Interviewer: Which surface of the target does the binder cover?

Designer: The target is a rubredoxin-like domain-containing protein, and the site spans one face of a helix, a patch of strand and loops near the N-terminus, and the C-terminal tail. All structures and binding effects here are computed, not measured.

Interviewer: The target's sequence is MNEYKLYKCQICGDPYLGDDAPINCPYCGAKKHYFVDAHDYVNKFEQENNFSREEQDNFKAALDIEIGNASFYKAAAESSAEDIHKWLFKALMKVESEHASIFSKHLKIIKPALFDVEASTDGEVNLQESHRREQIAIESYREFAEAATSPRAREVFSALVEIENDHLGLED

The starting minibinder, 65 residues long, is ESRLERIIRVLARIGGPRYLRFNSALRRAARALERGEPVSDDDAADVIMFLMGHPDVLARVEREL

Predicted starting complex, target first:
């Protein structure tokens, strides 16, 4: 018995319509357990989160990481010689841009524009740079999750650690 | 024809209305291939994002390639 339901991702807020929640959010990459029936969704961007100054600074640092990575992926998609690399890096750019939106919404600012970055025409070189950037993001977000004092900041940074680890697995 | 394009054709065949109704990039990509047209880079990227969220679907499709 297939019943289509509207789900929402608690991490990014994006909707998903299907017979079950997806294994990963197709927008931000968050794991299935972050999905709820849309009727149970709590808009955690609009709730009182009471972020500490350290948490706000960590959101700003995370936003810089995500904009930098999205900017690199845009350049890698444009520069890579092979179509499969172009498509992969464009997909990663869209995911990192979604992460930047999460942080911008919590900071209550307009998401910064992407900037020019140099990338290789060799997609394998770009994959190596992607791996380096993802490892830096993982290390930073683990630290930010451990430092978090609010439930929402801990939740967001913990989810992003998982997402960035998954990116390492997709780049082979 | 690329591997992704072959995947899109299989998805359109086996999943039809289920996937095409709820994923507009996949629907546009499938229609482009039916017309002998290239899939846009934006739509190809969005299909990859869908597959990243549905590894079970990808596994099923790969058995039919």
């Amino acid at each position: 018995m297939n019943e289509y339901k509207l789900y929402k991702c608690q991490i990014c807020g994006d909707p998903y319509l299907g017979d079950d929640a997806p294994i990963n959010c197709p927008y931000c990459g968050a794991k299935k357990h972050y999905f709820v029936d849309a009727h149970d969704y709590v808009n955690k961007f609009e709730q009182e989160n009471n972020f500490s100054r350290e948490e706000q600074d960590n959101f700003k640092a995370a936003l810089d990481i995500e904009i930098g990575n999205a900017s690199f992926y845009k350049a890698a998609a444009e520069s890579s010689a092979e179509d499969i690399h172009k498509w992969l890096f464009k997909a990663l750019m869209k995911v990192e841009s979604e992460h930047a939106s999460i942080f911008s919404k919590h900071l209550k600012i307009i998401k910064p524009a992407l900037f020019d970055v140099e990338a290789s025409t060799d997609g394998e070189v770009n994959l190596q740079e992607s791996h380096r950037r993802e490892q830096i993001a993982i290390e930073s977000y683990r630290e930010f999750a451990e430092a978090a004092t609010s439930p929402r900041a801990r939740e967001v940074f913990s989810a992003l650690v998982e997402i960035e680890n998954d990116h390492l697995g997709l780049e082979d | 024809e690329s591997r992704l394009e072959r995947i899109i054709r299989v998805l359109a065949r086996i999943g039809g209305p289920r996937y095409l109704r709820f994923n507009s990039a996949l629907r546009r990509a499938a229609r482009a291939l039916e017309r002998g047209e290239p899939v846009s880079d934006d739509d190809a990227a969005d299909v990859i994002m869908f597959l990243m969220g549905h590894p079970d679907v990808l596994a099923r499709v790969e058995r039919e390639l």

Each candidate mutates the binder and is compared with the running best. Would D46E+M49K tighten or loosen the grip on the target?

Designer: Loosen it, the predictions say. Both mutations lie in the binder's fourth helix, one lengthening an acid and the other adding a positive charge. Neither the starting design nor this candidate docks convincingly, so contacts can't explain the drop.

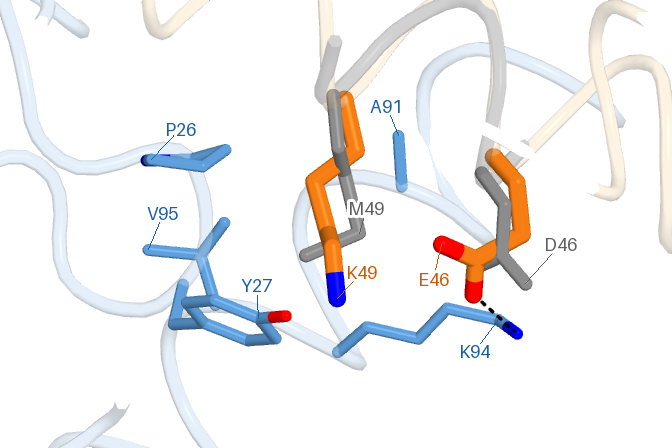
D46E+M49K near the target's Ala91, Lys94 and Val95, with old side chains gray, new ones orange and target residues blue. The close-ups each come from a single predicted structure, whose polar contacts are dashed; the text counts only contacts that most of the models share.

Interviewer: Explain briefly how D42E changes binding.

Designer: It erodes predicted binding. This lengthens another acid in the same helix, again with no reliable pose to interpret. The starting design remains the running best.

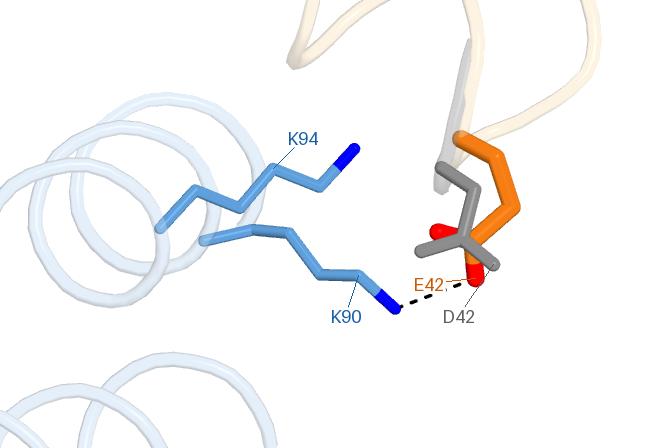
D42E with the target's Lys90 and Lys94.

Interviewer: What do you predict for target engagement with A44Y+A45I+M49L?

Designer: Probably stronger engagement. A credible pose appears, with the binder's fourth helix against the target's helix. Tyr44 rests on the target's Trp87, Ile45 on Trp87, Lys90, Ala91 and Lys94, and Leu49 on Ala91. Larger side chains replacing the alanines plausibly cover the tryptophan ring and the greasy stems of the lysines, though the mutations share the credit. This becomes the running best.

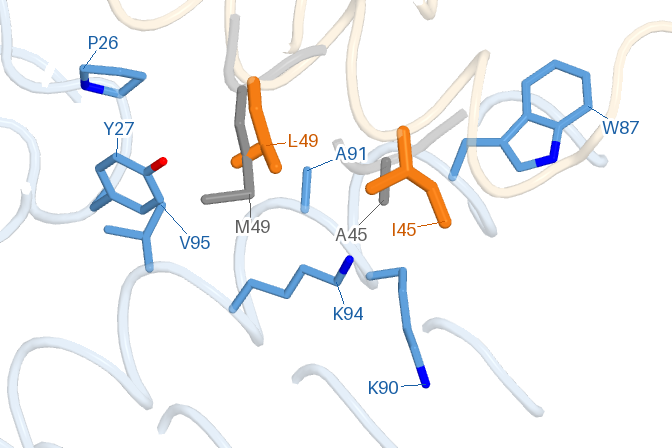
A45I and M49L with the target's Trp87, Lys90, Ala91 and Lys94.

Interviewer: What does Y19W do to binding?

Designer: It weakens predicted binding sharply. Tyr19, in the binder's second helix, lies against the target's Tyr16 and Pro26. With tryptophan there is no dependable pose, perhaps because the larger ring doesn't fit.

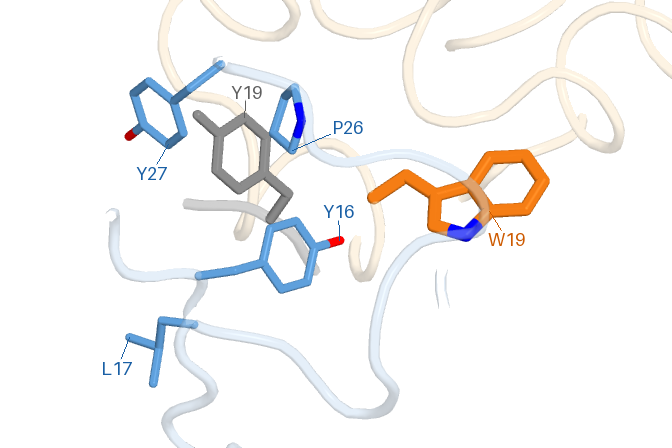
Y19W laid onto the earlier pose, near the target's Tyr16 and Pro26.

Interviewer: Is M52R+G53A a neutral change?

Designer: No, it's predicted to be highly beneficial, and we carry it forward. The binder's Met52 touches the target's Leu170. Arg52 instead leans on Leu168 and hydrogen bonds to Asn165 and the backbone of Asp166, while its own backbone bonds to Asn24. The binder's Ala53 keeps glycine's backbone bond to the target's Asn24, adds one to Ile23 and meets Pro26.

The pose also shifts, letting the binder's Arg3 rest on the target's Leu170 and hydrogen bond with Gly169 and Asp172. Arginine's long stem and polar tip seem suited to this mixed tail, but neither mutation is tested alone.

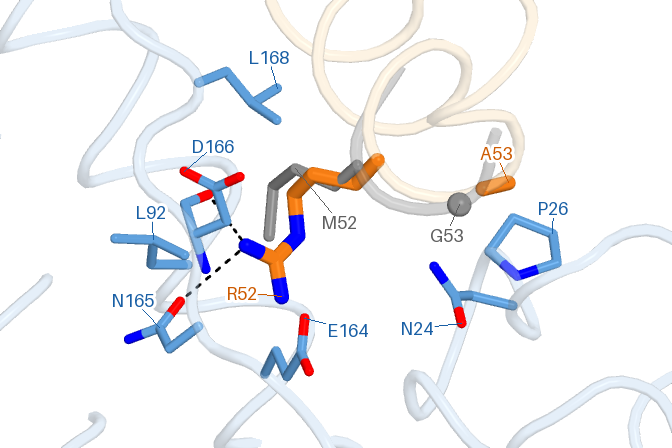
M52R+G53A with the target's Asn24, Pro26, Asn165, Asp166 and Leu168.

Interviewer: Would I45A make the grip tighter or looser?

Designer: Much looser, in the model. The binder's Ala45 still touches the target's Lys90, Ala91 and Lys94 but no longer reaches Trp87. The pose moves and the binder's Arg3 lets go of the tail. New contacts, including a salt bridge from the binder's Asp46 to the target's Lys94, don't compensate. Isoleucine's bulk apparently helps seat the whole binder.

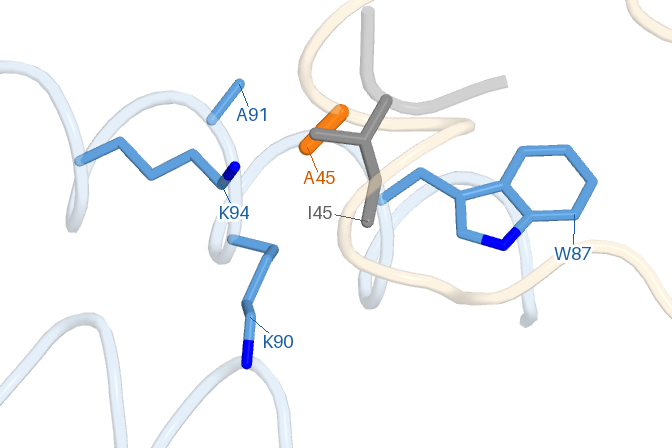
I45A with the target's Trp87, Lys90, Ala91 and Lys94.

Interviewer: How does A53N+L58S change binding?

Designer: It badly erodes predicted binding, leaving the pose uncertain. The binder's Ala53 sits close against the target's Ile23, Asn24 and Pro26, where asparagine may be too big. Leu58, in the binder's fifth helix, covers the target's Leu168, a job for which serine is small and polar. Either could be responsible.

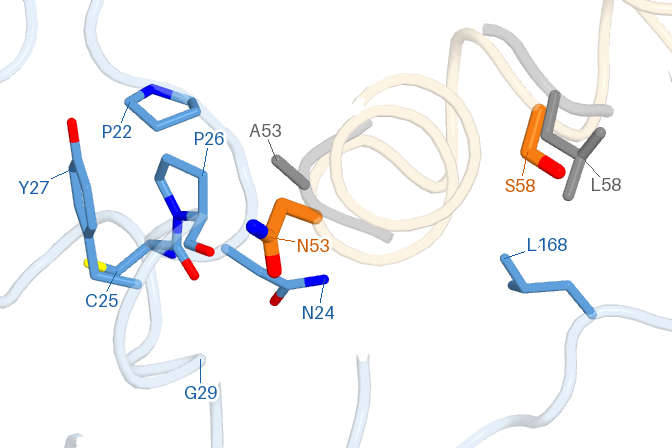
A53N+L58S laid onto the earlier pose, near the target's Asn24, Pro26 and Leu168.

Interviewer: Predict the consequence of I48L+H54Y for engagement.

Designer: Probably far weaker engagement, with no convincing docking. The binder's Ile48 nestles among the target's Trp87, Leu88, Ala91 and Leu170, and leucine branches differently. His54, in a binder loop, hydrogen bonds to the target's Tyr16 and touches Pro22, where tyrosine may be too long. The two effects can't be separated.

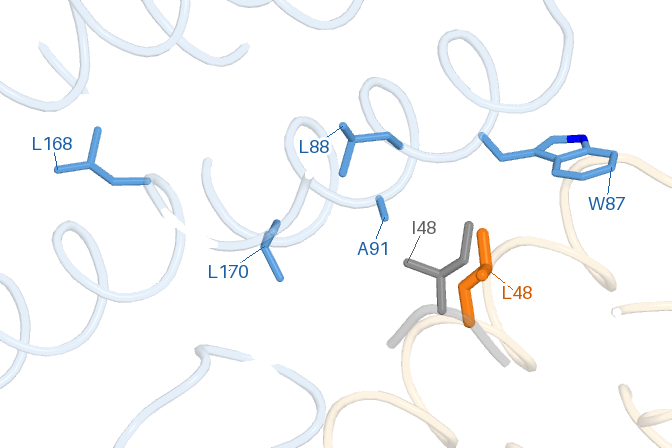
I48L with the target's Trp87, Leu88, Ala91 and Leu170.

Interviewer: What does P55H do to binding?

Designer: It greatly weakens predicted binding, and the pose becomes unreliable. Pro55 begins the binder's fifth helix and rests on the target's Ile23. Its compact, rigid ring probably both shapes that turn and suits the hydrophobic contact better than histidine does.

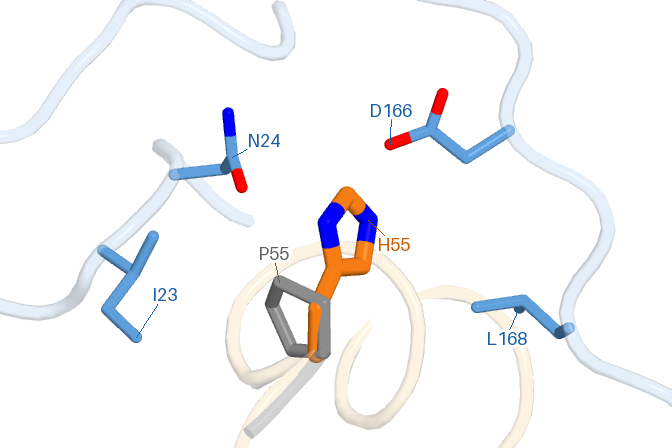
P55H with the target's Ile23, Asn24 and Leu168.

Interviewer: Is Y44L+L49M+D56H neutral for binding?

Designer: No, it's predicted to be very detrimental. The binder's Tyr44, Leu49 and Asp56 touch the target's Trp87, Ala91 and Ile23 respectively, and the candidate finds no settled pose. Losing the aromatic ring against Trp87 is one suspect among three.

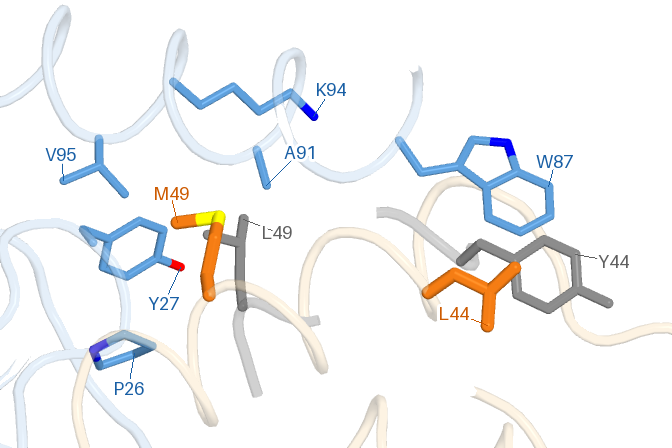
Y44L and L49M with the target's Trp87, Ala91 and Lys94.

Interviewer: Would D46N tighten or loosen the grip?

Designer: Tighten it, by prediction, making this the running best. The binder's Asp46 only grazes the target's Lys94, and neutral Asn46 has no consistent partner. Elsewhere, the binder's Arg18 gains contact with the target's Asp19. Shedding negative charge may help against an acidic target, but the local contacts don't explain the gain.

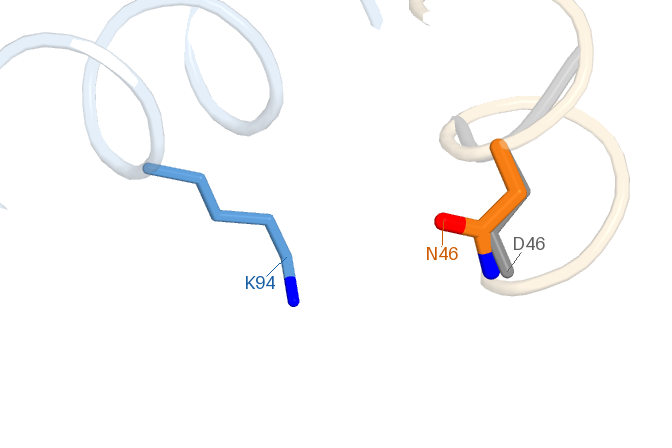
D46N with the target's Lys94.

Interviewer: Tell me briefly how I7N+Y44L changes binding.

Designer: Predicted binding erodes severely, and no trustworthy pose remains. Ile7, in the binder's first helix, just brushes the target's Leu170, though polar asparagine might disturb the binder's own packing. Leu44 again takes the aromatic ring away from the target's Trp87, which is suggestive but still not isolated.

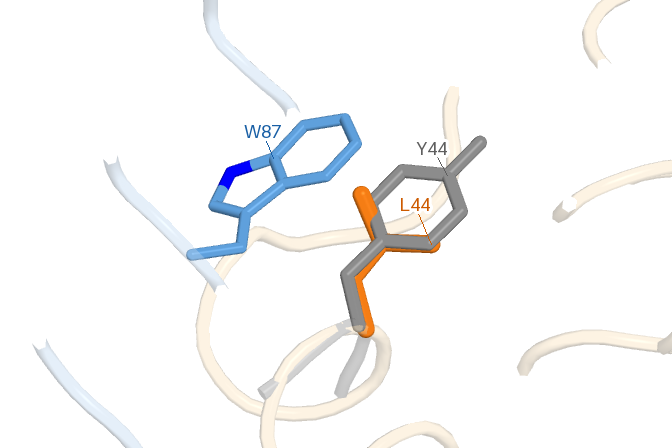
Y44L laid onto the earlier pose, beside the target's Trp87.

Interviewer: What engagement do you expect from I7K+R21L+I45E?

Designer: Probably much weaker engagement, with the docking in doubt. The binder's Ile7 is marginal to the interface, and Arg21 has no lasting target contact. Glu45, however, puts a charge where isoleucine covers the target's Trp87 and Ala91. That is a likely cost, though the other mutations may contribute.

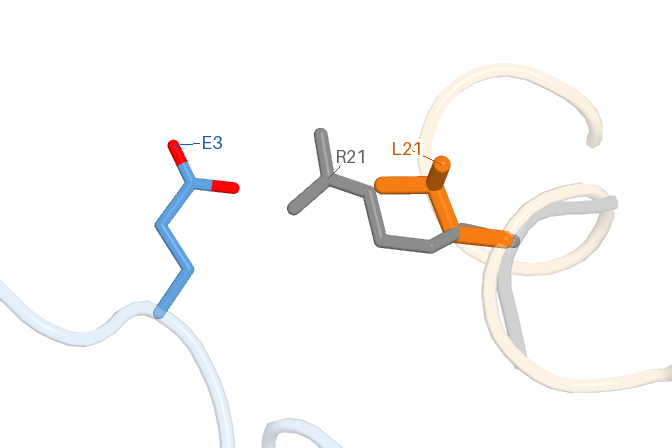
R21L laid onto the earlier pose, near the target's Glu3.

Interviewer: What does S24P+I45A do to binding?

Designer: It weakens binding in the model. Position 24, in the binder's third helix, makes no regular target contact as serine or proline. Ala45 loses the target's Trp87 and Lys94, and the binder's Arg3 again releases the tail. The binder's Asp42 forms a salt bridge with Lys94 and Leu49 leans on that lysine, but this isn't enough. The pattern echoes I45A alone.

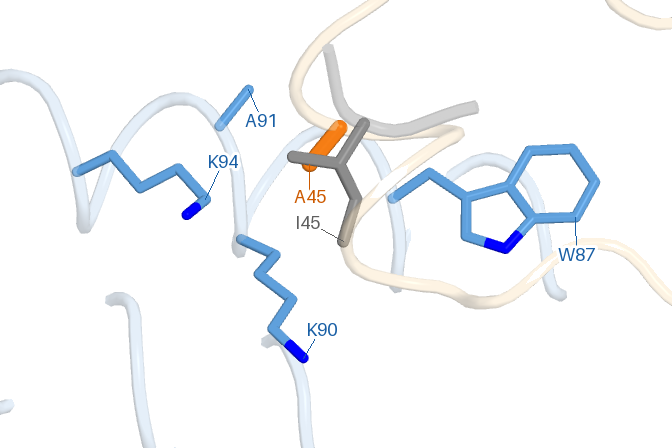
I45A with the target's Trp87, Lys90, Ala91 and Lys94.

Interviewer: Is F22T+N23S+L51M a neutral change?

Designer: No, it's computed to be strongly detrimental, with no clear pose. Phe22, in the binder's second helix, lies on the target's Tyr4 and Gly18, a surface threonine would struggle to cover. The binder's Asn23 has no stable target partner, and Leu51 only skims the target's Leu168 and Leu170. The lost ring is the likeliest cause, though unproven.

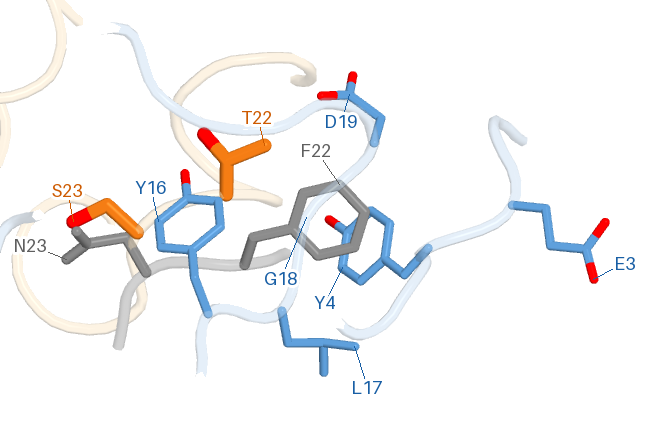
F22T and N23S near the target's Tyr4, Tyr16 and Gly18.

Interviewer: Would Y44M+I45A+L49R tighten or loosen the grip?

Designer: Loosen it greatly, the model says, with no credible pose left. The binder loses both the aromatic ring and the branched side chain that cover the target's Trp87, and gains a charge where Leu49 meets the target's Ala91. All three plausibly undermine the same hydrophobic patch.

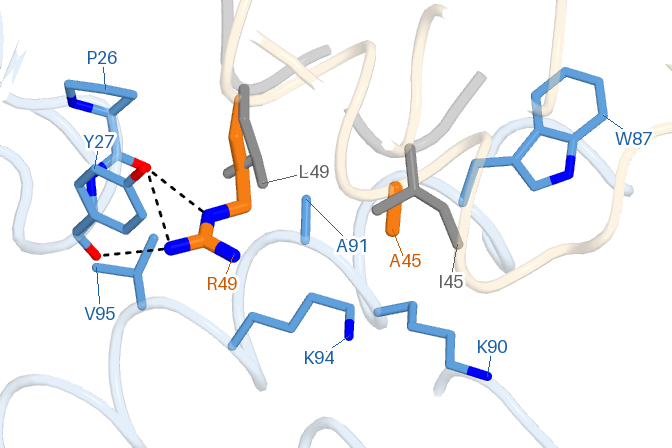
I45A and L49R with the target's Trp87, Ala91, Lys94 and Val95.

Interviewer: Which design comes out best overall?

Designer: The one carrying A44Y+A45I+D46N+M49L+M52R+G53A. It has a confidently modelled interface and far better predicted binding than the start.

Its sequence is ESRLERIIRVLARIGGPRYLRFNSALRRAARALERGEPVSDDDYINVILFLRAHPDVLARVEREL

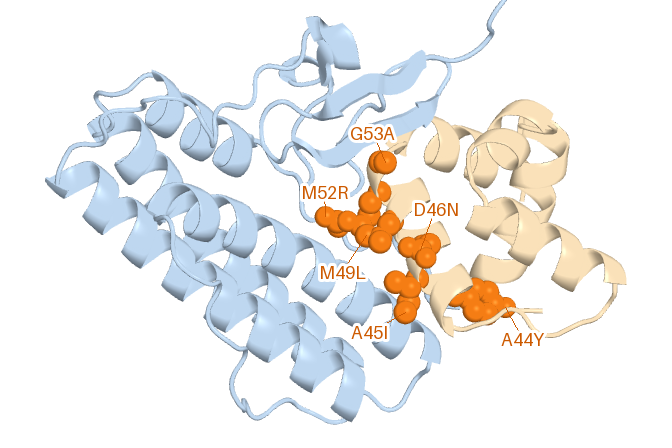
The final complex, with the target pale blue, the binder pale orange and side chains that differ from the start as orange spheres.

Interviewer: So what does this target want from a binder?

Designer: The predictions favor hydrophobic cover for the target's Trp87 and Ala91, supplied by the binder's aromatic Tyr44 and branched Ile45, Ile48 and Leu49. The evidence is most direct for Ile45. The binder's Leu4 adds to that patch, and Asp41 hydrogen bonds to Trp87.

At the target's tail, they favor arginines at binder positions 3 and 52, combining packing with hydrogen bonds, and Leu58 against the target's Leu168. The target's loop from Pro22 to Pro26 appears to suit a small Ala53 with backbone hydrogen bonds, followed by His54 and Pro55. Nearby, the binder's Phe22 covers the target's Tyr4 and Gly18, and Arg18 forms a salt bridge with the target's Asp19. Neutral asparagine is preferred to aspartate at binder position 46.

They argue against shrinking Ile45, enlarging Tyr19 to tryptophan or replacing Pro55 with histidine. Less certainly, because those mutations come in groups, they discourage removing the rings at 22 and 44, enlarging Ala53 or putting charge at 45 or 49.